Shaping a minibinder for a winged helix-turn-helix protein

A tyrosine stands among the leucines and valines of this site, on a bacterial winged helix-turn-helix domain-containing protein. The binder is a helical miniprotein of 63 residues. Every structure and every verdict on binding here comes from computation, not measurement.

Target: MPLKKKAPSAVSKSIKAVRPPKPLAAPASASAAAPAPNSKAPWTFLTNHSHVLLLIARDPESRMRDVAQQVGITERAVQRIVDDLQEYGVLSVVKRGRRNTYTVNMRLPLRHPVENRRRVGDLIGMVNG

Starting binder: SEVERLLREAMDLLERNRGREEAVEGEIGRLIERMFRAIERMEDPVEKRRHGIMLFEFAFFPQ

Predicted starting complex, target first:
């Protein structure tokens, strides 16, 4: 069987819409991953959440359609990721007229306590530059 | 790279302690800080961004 090919969303090594609610206790063994030049493990799914968050952090008035195209997933998948990020507490949505404006909680602590008070904003700044 | 080595060490530590990650949270935090510092010293912006994404995915999202 083609390794992953549910064609549409595997194109760019973009992360599929893997939700944080995926049970922490048993994220799939790391071995079942996205395709890469070799095994793009399922970890590709985790970067869809990363890509969506990073894109929204760069442009808080992002349209779901544009985010979906850049990540290589459907708008429904982007909406699901946005819902996950809101539930996680890192993203907020405010309606301004007919458009959504997003706010990223840059002060959210990381999953693990880090001695120098590192926050989500430090990671976002490192990547988005 | 140093970051990749530190990341593998952190992931291995979490895997070995599945179900009781609290016991190793301090060590994971120290590994993350070392990764931050290693990335901050990188001179090549492409590598810096690449490693920053790796750290971001590890430190913010569930494994």

In the starting model, the binder's second helix lies along the target from H112 to M126. Its third helix and tail reach the target helices bearing S50, Y88 and L123. Each variant adds one mutation to the incumbent, the best design so far, and is compared with it.

Problem: Is the binder predicted to bind better or worse after R37→F?

Solution: Worse. In the binder's second helix, R37 sits near the like charge of target R118. Phenylalanine removes that pairing but finds no steady contact, while binder E57 gains a hydrogen bond to the target's T47 backbone. The contacts do not explain the loss.

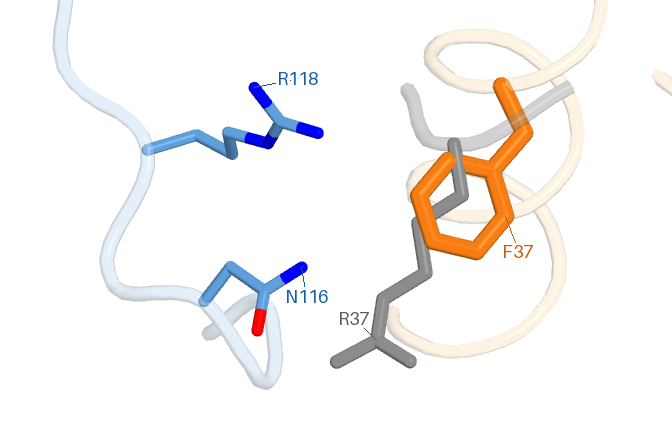
R37→F beside target N116 and R118, with the old side chain gray, the new one orange and target residues blue. Throughout, dashed lines are the polar contacts of just the one model drawn; the text follows the consensus of the predictions, so the two can differ.

Problem: Assess whether the E25→Q variant is likely to gain or lose affinity.

Solution: Likely neither. In the second helix, both residues rest against target P113. Glutamine adds a hydrogen bond to target H112, and the backbone of binder F58 gains one to target R111, without evident benefit. The starting design remains the incumbent.

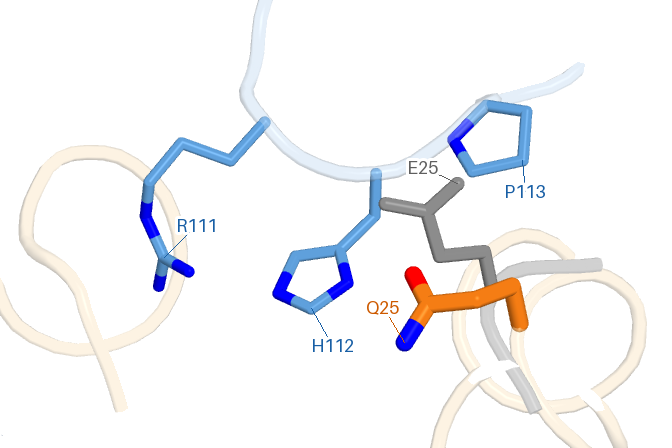
E25→Q with target R111, H112 and P113.

Problem: Where does the F56→L variant stand against the incumbent in predicted binding?

Solution: Ahead, and it becomes the incumbent. In the third helix, F56 meets target S50, L53, L54 and L123. Leucine keeps all but L53, and the backbone of binder F58 gains a hydrogen bond to target R111. A smaller side chain that is still hydrophobic may fit more comfortably among these leucines.

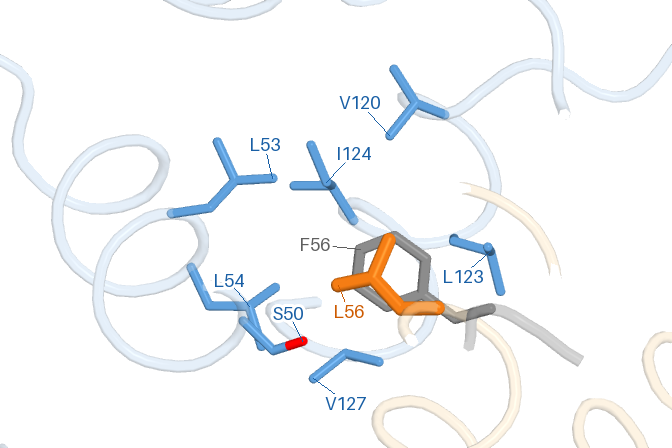
F56→L with target S50, L53, L54 and L123.

Problem: Is E57→D expected to tighten or loosen the grip on the target?

Solution: Tighten it, so the mutation is kept. On the incumbent's third helix, E57 touches target L46 and T47 and hydrogen-bonds to T47. The shorter aspartate bonds to target S50 instead, and binder K48 reaches target V127. Binder E40 loses its salt bridge to target R118, and the F58 and F61 backbones lose their bonds to target R111. Perhaps the shorter reach seats the helix well enough to outweigh those losses.

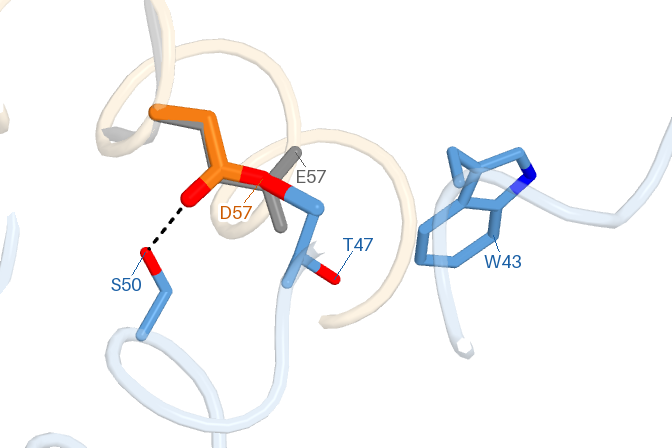
E57→D with target W43, T47 and S50, the old binder overlaid on the new pose.

Problem: Is the F61→Y variant expected to keep, gain or lose binding?

Solution: It is likely to lose a great deal. In the binder's tail, F61 nestles among target H49, S50, L53, L85 and Y88. Tyrosine leaves them for target W43 and a backbone hydrogen bond to target R111. The binder shifts, and its second helix loses contacts with target H112 and P113. The pocket probably cannot accommodate the added hydroxyl.

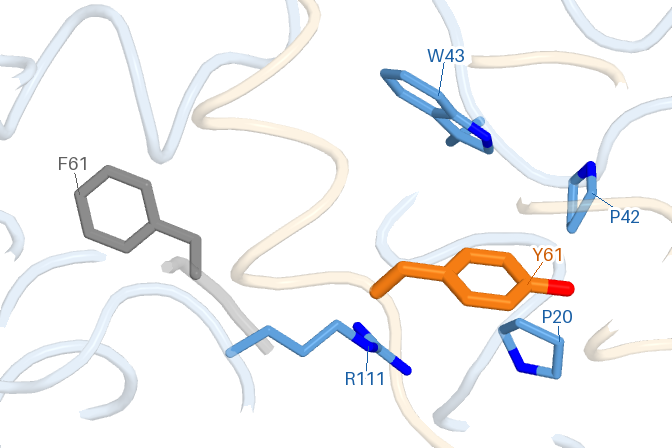
F61→Y with target W43 and R111, the old binder overlaid on the new pose.

Problem: How does the L56→N variant stack up against the incumbent on modelled binding?

Solution: Far behind. Binder L56 lies against target S50, L54 and L123, whereas asparagine yields no reliable placement of the binder. Although similar in size to leucine, it is polar, and its amide would probably find few partners between the target's leucines.

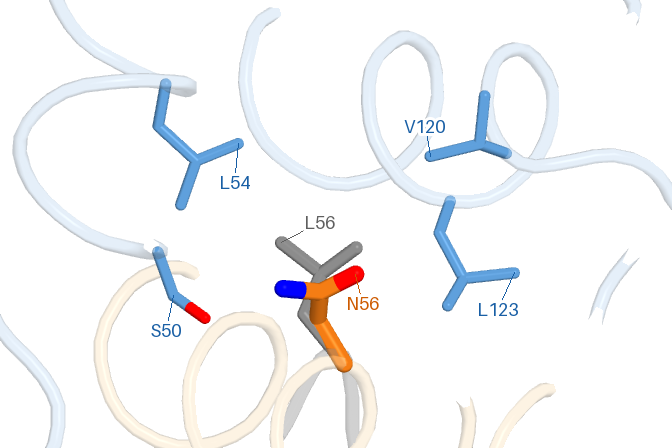
L56→N laid onto the incumbent's pose, with target S50, L54, V120 and L123.

Problem: Would predicted binding be better or worse after G19→E?

Solution: Much worse. Neither residue at this binder loop position touches the target steadily, so contacts offer no explanation. Glycine permits backbone angles that other residues resist, and the loop may need that freedom.

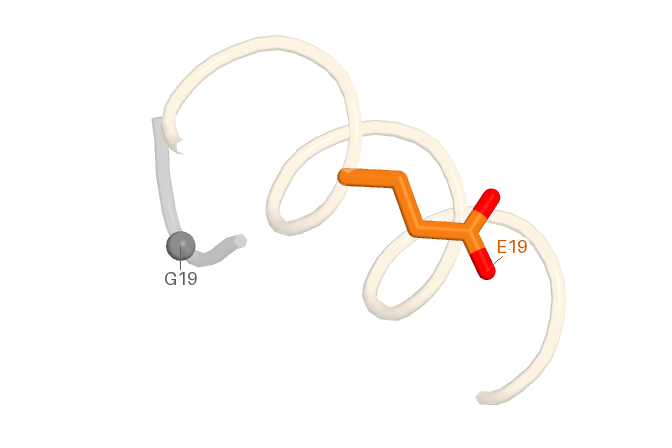
G19→E, the old binder overlaid on the new pose, with no target residue near enough to draw.

Problem: Assess whether affinity is likely to rise or fall with E40→R.

Solution: Likely to rise, making this the incumbent. Binder E40, in the second helix, has already lost its salt bridge and simply leans on target M126. Arginine keeps that contact but brings a like charge near target R118. Its long side chain may cover the methionine better, though the contacts do not establish why it gains.

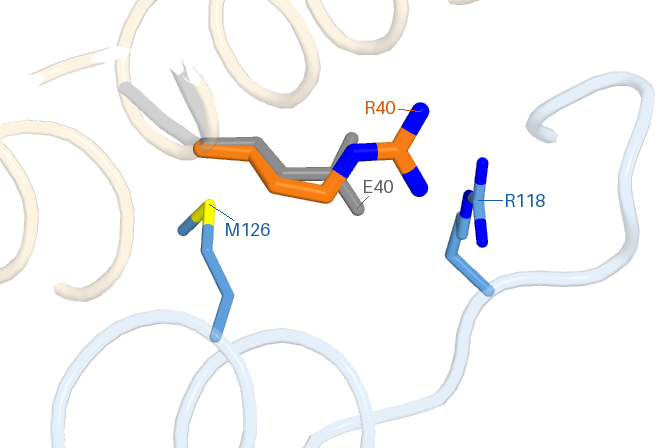
E40→R with target R118 and M126, the old binder overlaid on the new pose.

Problem: Where do the predictions place F60→I relative to the incumbent?

Solution: Far behind. At the end of the third helix, F60 fits among target Y88, V90, L108, L110 and V120, and its backbone hydrogen-bonds to Y88. Isoleucine reaches only target V120 and L123, and binder E25 leaves target P113. The shorter, branched side chain apparently cannot fill the hydrophobic pocket as the ring does.

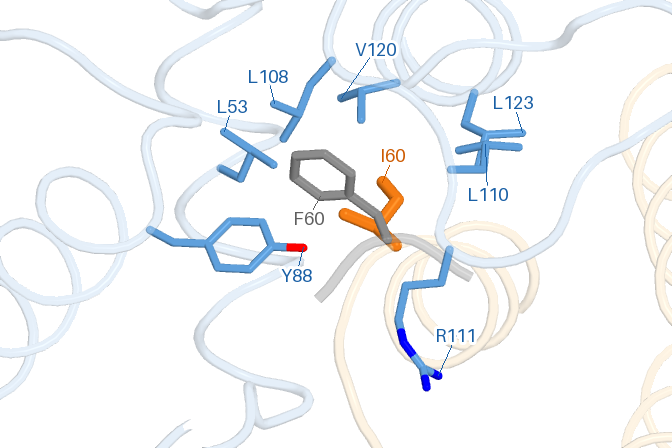
F60→I with target Y88, L108, L110, V120 and L123.

Problem: Would G52→K tighten or loosen the modelled grip?

Solution: Loosen it greatly. Binder G52, in the third helix, only grazes target V127. Lysine contacts target M126 and V127 and hydrogen-bonds to the M126 backbone. However, the binder moves, breaking the bond from its E33 to target N116 and the contact from its F36 to target D122. Glycine probably allows a close approach that a long side chain obstructs.

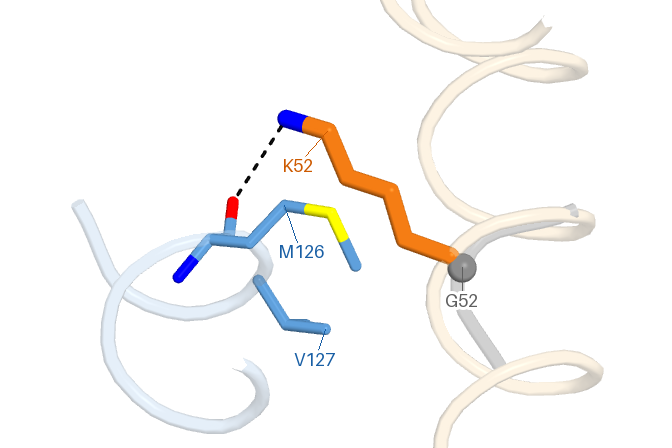
G52→K with target M126 and V127, the old binder overlaid on the new pose.

Problem: Is the F60→Y variant expected to retain, gain or lose binding?

Solution: It is likely to lose heavily. Binder F60 occupies the pocket running from target Y88 to V120, but with tyrosine the model settles on no dependable complex. Together with the isoleucine result, this suggests that the pocket favors a full ring without a polar tip.

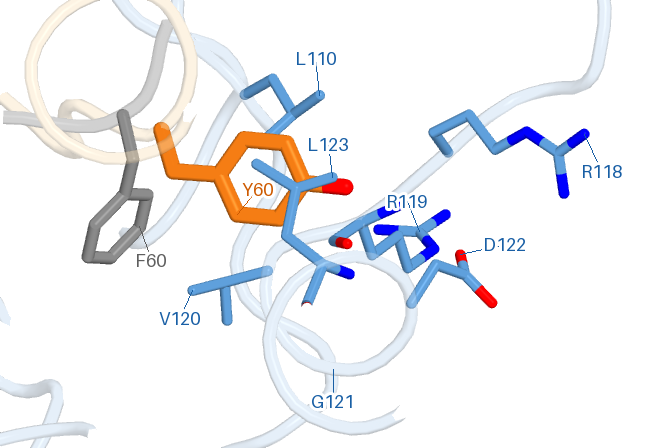
F60→Y laid onto the incumbent's pose, with target L110, V120 and L123.

Problem: How does P62→S compare with the incumbent on computed binding?

Solution: Far behind it. In the tail, P62 rests against target L24 and Y88. Serine merely brushes target W43 and F45, the binder shifts, and its D57 loses the bond to target S50. Proline may supply both a nonpolar surface and the stiffness to position the neighboring phenylalanines.

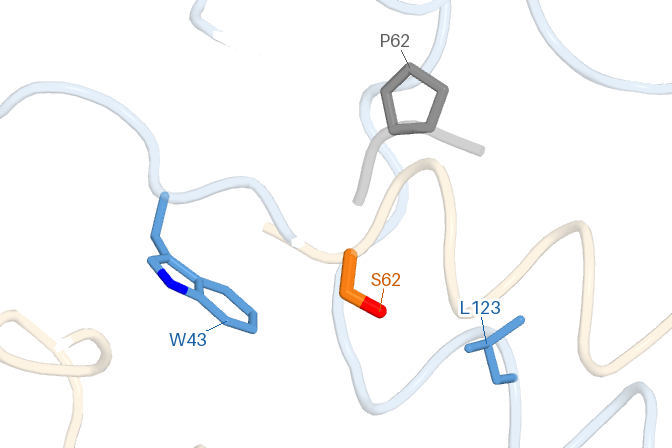
P62→S with target W43 and L123, the old binder overlaid on the new pose.

Problem: Should the binder be expected to bind better or worse after Q63→R?

Solution: Much worse. The binder's terminal Q63 has only glancing contact with target W43 and R111. Arginine just skims target H112, and the binder changes position. Repulsion from target R111 is conceivable, but such faint contacts do not account for the drop.

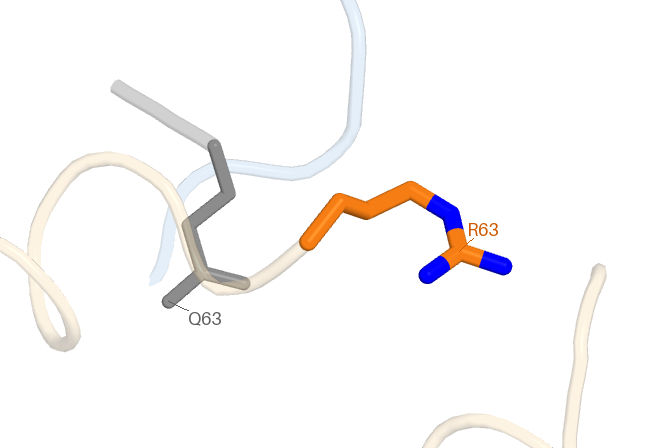
Q63→R, the old binder overlaid on the new pose, with no target residue near enough to draw.

Problem: Assess whether the R49→K variant is likely to gain or lose affinity.

Solution: Likely to lose it. In the third helix, both residues touch target V127, and lysine adds a hydrogen bond to target H51. Elsewhere, binder E25 gains target V114, but I32 loses it, and E33 loses its bond to target N116. The new bond may come at the expense of the second helix's fit.

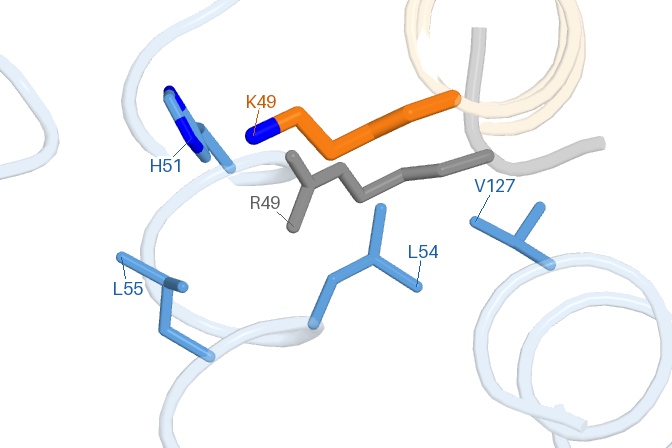
R49→K with target H51, L54, L55 and V127.

Problem: Where does F36→N stand against the incumbent in predicted binding?

Solution: Far behind. From the second helix, F36 spreads across target R118, D122, L123 and M126. With asparagine, no trustworthy binding arrangement emerges. A small amide probably cannot replace the ring's broad cover of the leucine and methionine.

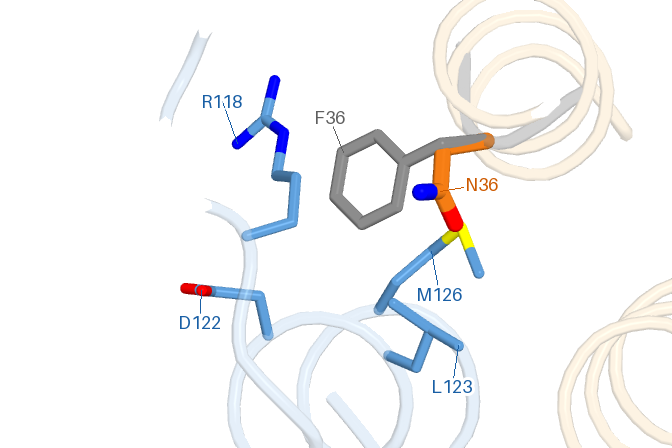
F36→N laid onto the incumbent's pose, with target R118, D122, L123 and M126.

Problem: Is E21→F predicted to tighten or loosen the grip?

Solution: Loosen it sharply. Binder E21, early in the second helix, has no lasting target contact, yet phenylalanine leaves the binder's placement uncertain. The contacts give no reason, though glutamate may help stabilize the start of the helix.

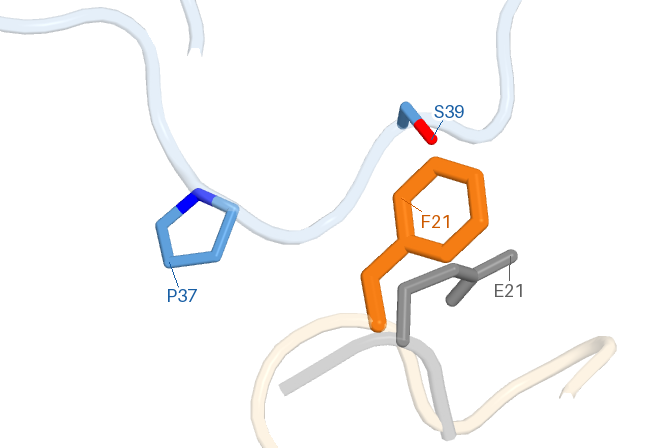
E21→F laid onto the incumbent's pose, with target P37 and S39.

The best design overall carries F56→L, E57→D and E40→R. It is predicted to bind far better than the starting design, with a confidently modelled interface.

Final binder: SEVERLLREAMDLLERNRGREEAVEGEIGRLIERMFRAIRRMEDPVEKRRHGIMLLDFAFFPQ

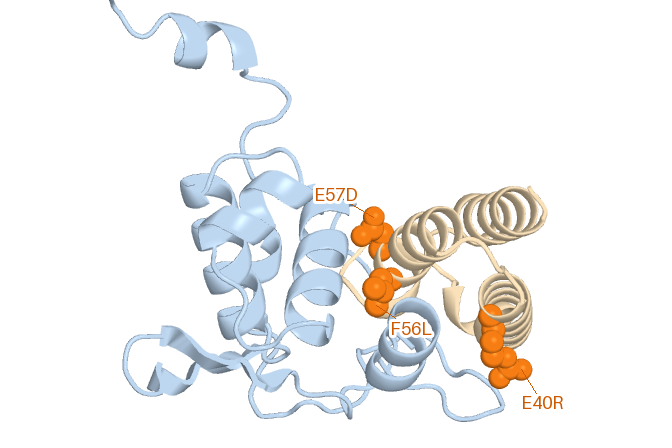
The final complex, with the target pale blue, the binder pale orange and side chains that differ from the start as orange spheres.

For this target, the predictions favor a hydrophobic interface carried by three binder phenylalanines: F36 over target L123 and M126, F60 among target Y88, V90, L108, L110 and V120, and F61 beside target H49, L53 and L85. They also favor leucine at binder position 56 against target L54 and L123, a short aspartate at 57 reaching target S50, arginine at 40 beside target M126, and proline at 62 against target L24 and Y88.

They disfavor asparagine at binder positions 36 and 56, tyrosine at 60 and 61, and isoleucine at 60. Binder G19, E21, R37, R49, G52 and Q63 each fare better than the one replacement tried, so even a residue with little target contact deserves care. An extra hydrogen bond is no assurance of better predicted binding, especially when the binder shifts out of its existing contacts.